Interviewer: The target is a polymerase nucleotidyl transferase domain-containing protein from the Bacteroidota/Chlorobiota group: MISLQEIIEKLNSHKSRLYKDYPIKSLGIFGSFSRSEQNKSSDLDILVDFTGKIGIRFIDLADELEDITGMKVDLVSRNGIKEKYLKSINSDLVFV

The starting binder is a nanobody, numbered sequentially: QVQLQESGGGLVQAGDSLRLSCTTSGSDFIVIIMGWFRQAPGEEREFGASITIEGHARYADSVKGRFTISRDNAKNTVYLQMNSLKAEDTAVYYCAAKVILAGGPPPVAEYWGQGTQVTVSS

Predicted complex (target, then binder):
Amino acid sequence: MISLQEIIEKLNSHKSRLYKDYPIKSLGIFGSFSRSEQNKSSDLDILVDFTGKIGIRFIDLADELEDITGMKVDLVSRNGIKEKYLKSINSDLVFV
Amino acid sequence: QVQLQESGGGLVQAGDSLRLSCTTSGSDFIVIIMGWFRQAPGEEREFGASITIEGHARYADSVKGRFTISRDNAKNTVYLQMNSLKAEDTAVYYCAAKVILAGGPPPVAEYWGQGTQVTVSS
């Protein structure tokens, strides 16, 4: 089972390219992995913030993050989440 | 508190179609992913399909090309369109949701519906 540190390392090794190819402002891990509560079947929850519109390329980004990490990724846009829900996960966010 | 209610199950013949629905209700949560799982008698519950709040759909190989998951945000509902049904699709179909809760630990949680029976006669 891959660790949070290994996931961070994998993402960081591709960060420059990802930010060049996609209008990413920030990437954060949340959910079970950020709380070290993951099991073998856990999906990787990633919160992304964008500098601009992404459209259908959101799916491409999700797929690329899965390729990089080797895990099923639940990619969630920050823009679609009301502030009160962002506050509830804020202390658990691990930015890459 | 989050509640999920499935509907649309029933008895059909092989080759028929069915559309399942799952409606979420409650307060102080946002659904980040919803999915359908199924369980035949004596078997383990298995993944069928899922869709994220952003529209990214995934399917198990056994249903790919025959099932389509979609969502209606205005109705807080996701749908599973099941075409070309086979006897092996007979199962109880469970809706599941992963949510962010506005309060309390854990801030990310999973909820399940009660299930709806789908029976496909050959």

Where does it sit?

Designer: Across target strands, helices and loops, where acidic D45 and D74 lie among hydrophobic F30, V76 and I89. All structures and binding effects here are computed, not measured.

Interviewer: The first step makes binder mutations R58N and A102F. R58 forms salt bridges with target E66 and D74, touches K72 and hydrogen-bonds to V73's backbone; A102 touches target Y85. How would you describe the impact on binding?

Designer: Strongly negative, most likely, so the starting design remains the incumbent, our best so far. No reliable pose emerges. Losing arginine's charge pairing could explain that, though phenylalanine may contribute.

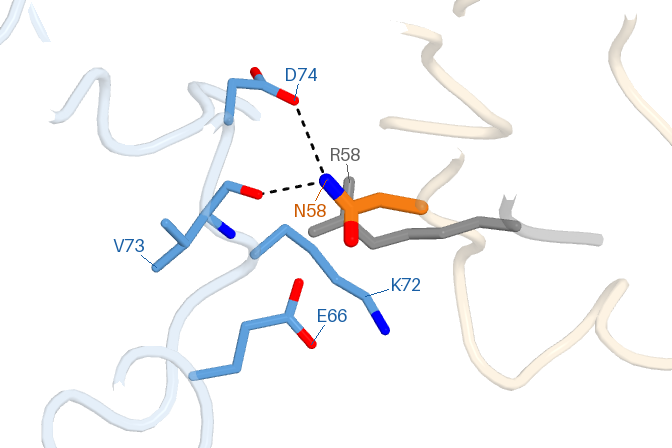
R58N, with the old side chain gray, the new one orange, and target E66, K72, V73 and D74 blue. Throughout, dashed lines are the polar contacts of just the one model drawn; the text goes by what most predictions agree on, which may be fewer bonds.

Interviewer: R58L replaces that same arginine, while P107T replaces a proline against target R35, S88 and I89. Would they help or hurt?

Designer: Hurt badly, by prediction. Again the binder cannot be placed confidently. Both steps remove the arginine, suggesting its acidic surroundings favor positive charge.

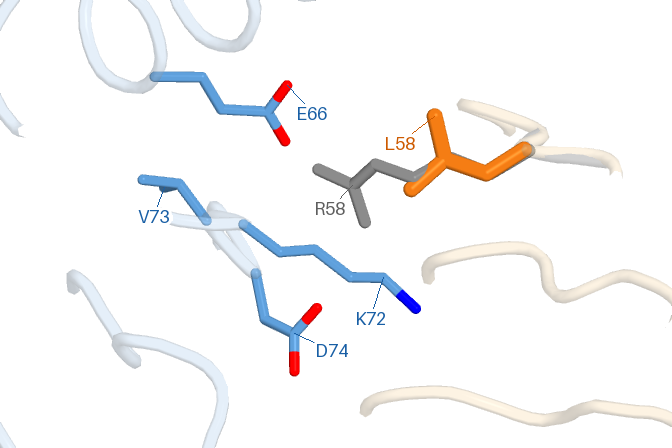
R58L, laid onto the earlier design's pose, near target E66, K72, V73 and D74.

Interviewer: I32 rests against target F30 and V76, and A102 against Y85. Estimate whether I32Y with A102P improves, impairs or maintains binding.

Designer: Likely improves, and both enter the incumbent. Tyrosine keeps the hydrophobic contacts while touching and hydrogen-bonding to target D45, which plausibly suits this mixed surface. Proline stays against target Y85 and may stiffen CDR3. Either could be responsible.

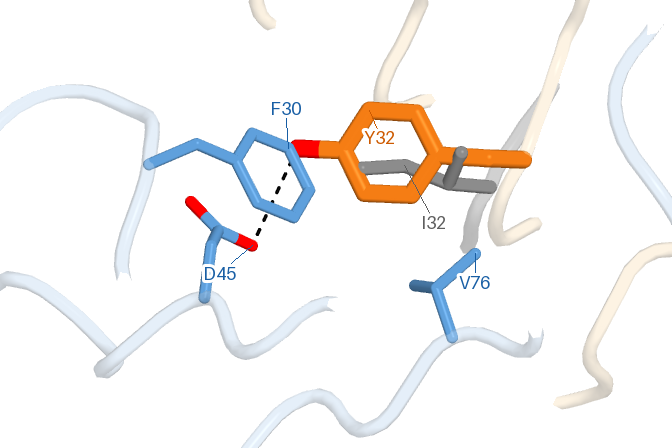
I32Y beside target F30, D45 and V76.

Interviewer: Next come D28N, T52I, I100V and P107F. On the target, D28 pairs with K84, T52 grazes F58 and L75, I100 meets I81, Y85 and I89, and P107 meets S88 and I89. A better binder or a worse one?

Designer: A much worse one, as modelled. I52 gains target F58, but the K84 salt bridge disappears, the shorter V100 misses target I81, and F107 trades target I89 for S91. Those losses may outweigh the gains.

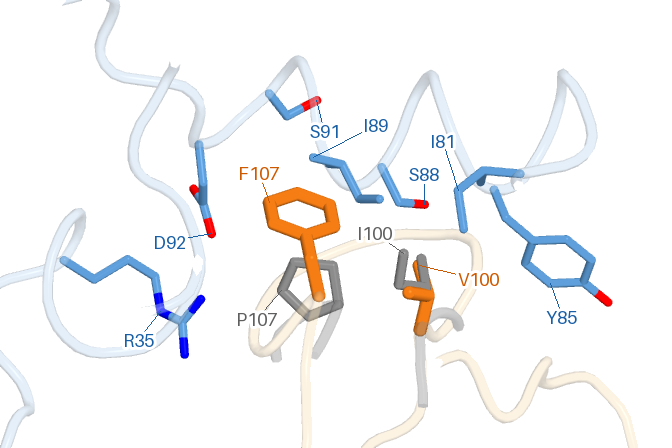
I100V and P107F near target I81, Y85, S88, I89 and S91.

Interviewer: I30 touches target Y85, and H56 now touches target F58. Does binding get worse or better with I30M and H56Y?

Designer: Most likely neither, so the incumbent stays. Methionine adds target I81 and tyrosine adds target I59, but binder R58 loses its own contact with I59, perhaps cancelling the benefit.

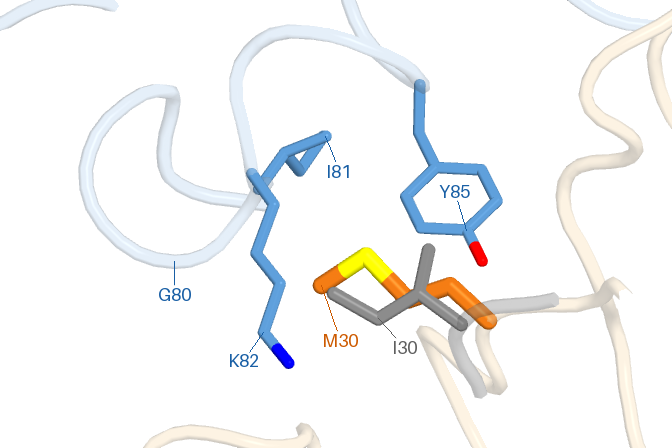
I30M beside target G80, I81, K82 and Y85.

Interviewer: I30 and P102 lean on target Y85, I33 covers target D74 and V76, and T52 skims target F58 and L75. What is the impact of I30G, I33R, T52N and P102F?

Designer: Very negative, most likely. With no dependable pose, contacts cannot explain it. Glycine removes a side chain, while arginine and phenylalanine add bulk that may not fit.

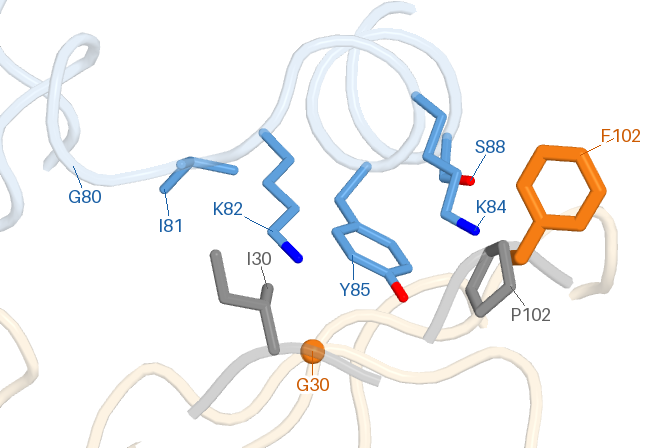
P102F and I30G near target I81, K84, Y85 and S88.

Interviewer: L101 hydrogen-bonds through its backbone to target S88. Would L101Q help or hurt?

Designer: Neither, really, in the prediction, and it is not kept. Glutamine has no stable target partner, and P107 leaves target S88 and I89. Meanwhile T52 gains target F58 and P102 gains target S88, possibly compensating.

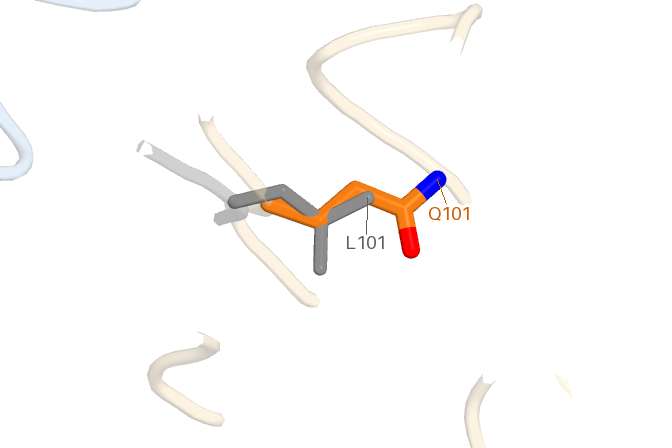
L101Q, with no target residue close enough to be drawn.

Interviewer: What is your estimate for L101Y, at that same backbone contact with target S88?

Designer: It likely improves binding, and it joins the incumbent. The backbone bond persists, and T52 settles against target F58. The contacts don't explain the gain well: tyrosine adds none itself, and the glutamine variant shows that T52 contact too.

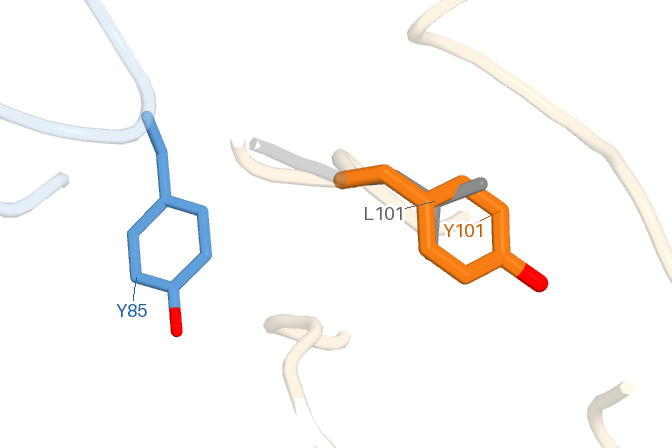
L101Y near target Y85.

Interviewer: Now I30L, Y32I, E54D and Y101L. I30 touches target Y85; Y32 spans target F30, D45 and V76; E54 bonds to target S77 and touches N79 and G80; Y101 bonds to target S88. Is this a better or worse binder?

Designer: A worse binder, by prediction. L30 adds target I81, D54 bonds to target S77, and L101 keeps the backbone bond, but I32 retains only target F30. Undoing both tyrosines plausibly accounts for the decline.

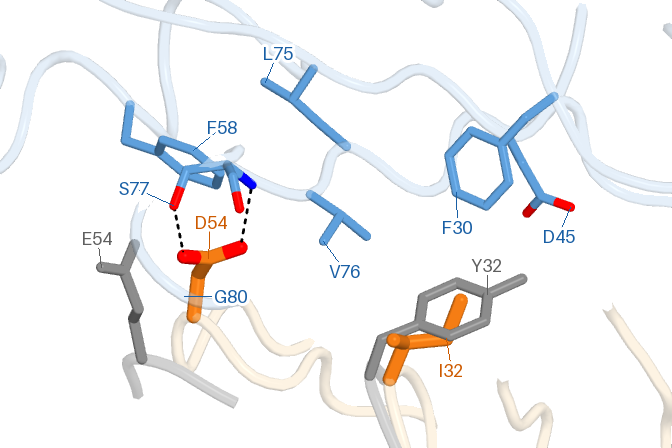
E54D and Y32I near target F30, D45, V76, S77 and G80.

Interviewer: D28 pairs with target K84, F29 brushes target Y85, I33 covers target D74 and V76, and E54 bonds to target S77. Does binding get worse or better with D28N, F29I, I33L and E54Q?

Designer: Far worse, most likely. The pose shifts, the K84 salt bridge and S77 bond vanish, and L33 keeps only target D74. The binder's two acids may help position it, though neither is changed alone.

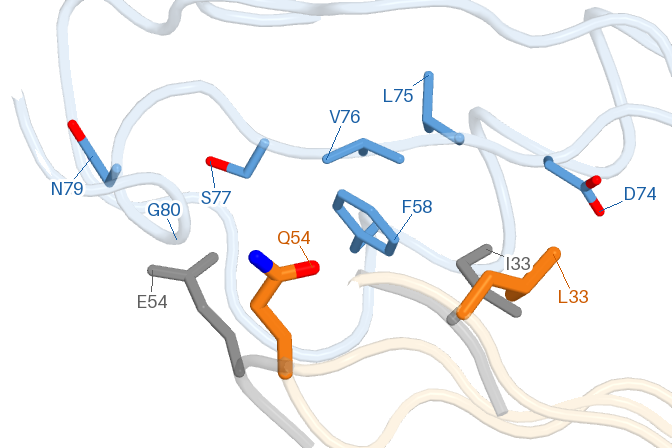
E54Q and I33L near target D74, V76, S77 and G80.

Interviewer: Y101 has its backbone bond to target S88, and V108 sits on target F30 and G31. How would you describe the impact of Y101M with V108G?

Designer: Sharply negative, most likely. Methionine only grazes S88, and glycine gives up both of valine's contacts. New hydrogen bonds elsewhere apparently cannot compensate. Binder E110 also approaches target D43, where like charges may repel.

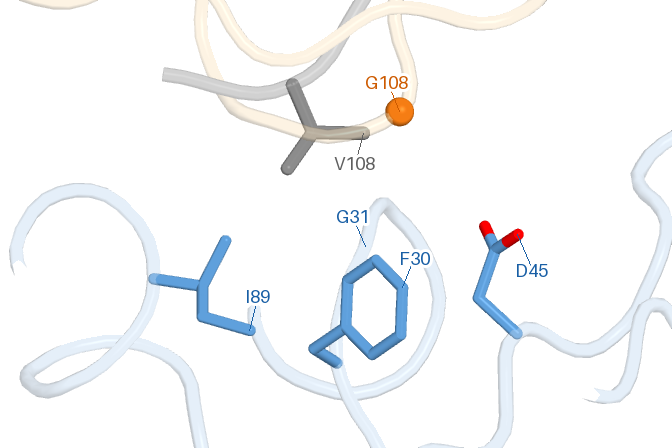
V108G beside target F30, G31, D45 and I89.

Interviewer: Binder R58 now pairs with target D63 and E66, touches I59 and A62, and bonds to V73's backbone. Y32 still spans target F30, D45 and V76. Would Y32I with R58K help or hurt?

Designer: They are expected to hurt considerably. Lysine keeps target E66 and V73 but loses D63, I59 and A62, while isoleucine misses D45. Charge alone may not replace arginine's broad, branched tip, though either mutation could drive the loss.

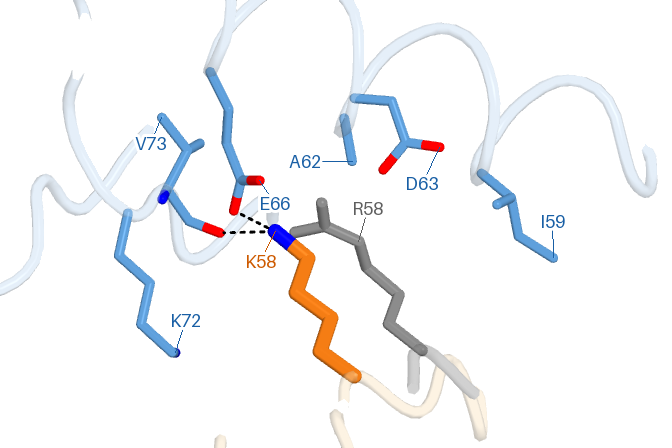
R58K among target I59, A62, D63, E66 and V73.

Interviewer: T52 rests against target F58. Does T52N alone improve, impair or maintain binding?

Designer: Likely impairs. Asparagine exchanges that contact for a hydrogen bond to target L75's backbone, and E54 loses its bond to target S77. The new bond seemingly does not repay those losses.

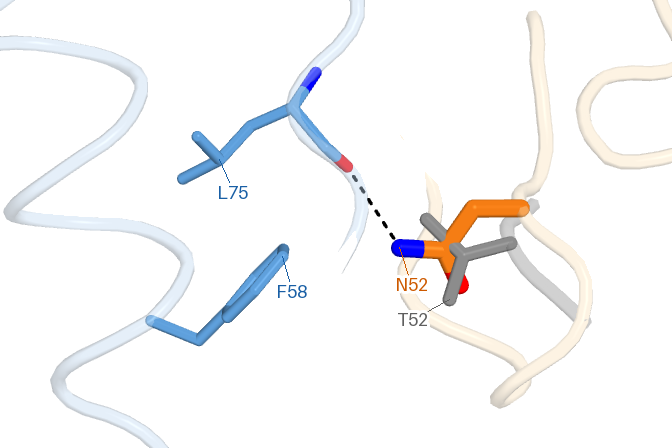
T52N beside target F58 and L75.

Interviewer: Y32 hydrogen-bonds to target D45, and I100 lies against target Y85 and I89. Do Y32F and I100L make a better or worse binder?

Designer: A far worse one, as computed. Phenylalanine keeps target F30 and V76 but, lacking the hydroxyl, loses D45. Leucine swaps target I89 for I81. Both reach and branching may matter, even in such conservative mutations.

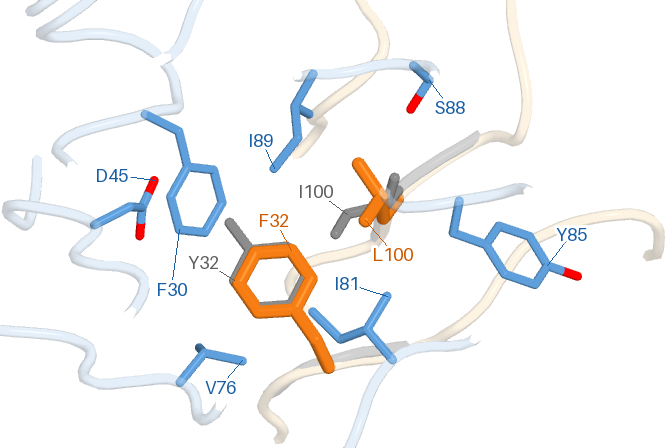
I100L and Y32F near target F30, D45, V76, I81, Y85 and I89.

Interviewer: Consider Y32W, T52N, H56Y and E110R. Y32 covers target F30, D45 and V76, T52 and H56 touch target F58, and E110 has no consistent partner. Does binding get worse or better?

Designer: Better, most likely, and all four enter the incumbent. Tryptophan lacks tyrosine's hydrogen bond but keeps its packing and adds target D74. N52 bonds to target L75's backbone. Y56 covers target F58 and I59 and bonds to G55's backbone. Binder R110 and K98 both pair with target D43.

Broader packing and matched charges probably help, but no mutation can claim the credit. T52N is unfavorable alone, so it may be carried by the others or depend on them.

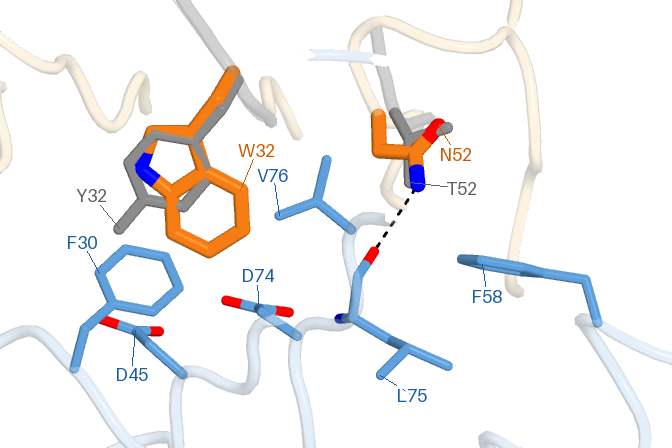
Y32W and T52N near target F30, D45, F58, D74, L75 and V76.

Interviewer: I33 now touches target D74, and P102 touches target Y85. What is the impact of I33H with P102Q?

Designer: Heavily negative, most likely. Histidine gains a hydrogen bond to D74 and glutamine adds target K84, but K98 loses target D43 and P107 loses target S88. Burying polar groups or loosening the loop may cost more than the new contacts return.

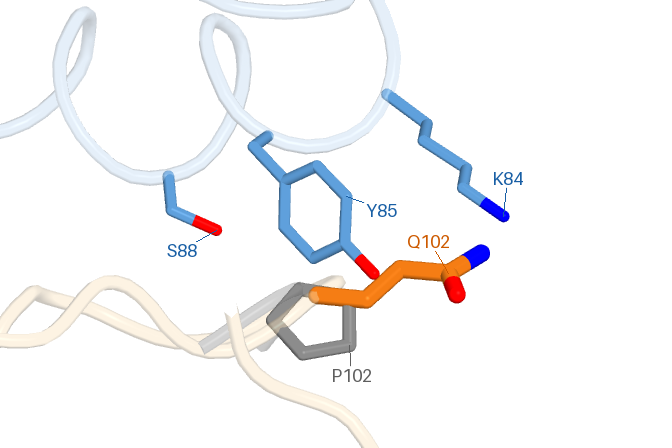
P102Q beside target K84, Y85 and S88.

Interviewer: Which design is best overall?

Designer: The incumbent carrying I32W, T52N, H56Y, L101Y, A102P and E110R. It is predicted to bind far better than the start, with a confidently modelled interface: QVQLQESGGGLVQAGDSLRLSCTTSGSDFIVWIMGWFRQAPGEEREFGASINIEGYARYADSVKGRFTISRDNAKNTVYLQMNSLKAEDTAVYYCAAKVIYPGGPPPVARYWGQGTQVTVSS

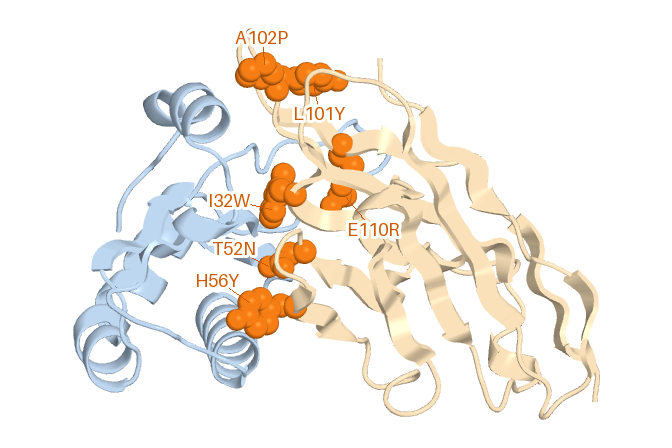
The final complex, with the target pale blue, the binder pale orange, and side chains differing from the start as orange spheres.

Interviewer: What does this target want from a binder?

Designer: The predictions favor positive charges facing its acids: binder R58 at target D63 and E66, K98 at target D43, D45 and D74, and R110 at D43. They favor a large aromatic at binder position 32 that covers target F30 and V76 while reaching D45.

Compact nonpolar side chains supply much of the remaining packing: binder I30, I100, P102 and P107 along the target's Y85 to I89 helix, I33 on target D74, and V108 on target F30. Binder E54, Y56 and the Y101 backbone add hydrogen bonds.

The predictions argue against replacing binder R58, shrinking positions 32 or 108, neutralizing D28 or E54, reshaping I100, or putting polar groups at 33 and 102. Those warnings come from combined mutations, so each one is tentative.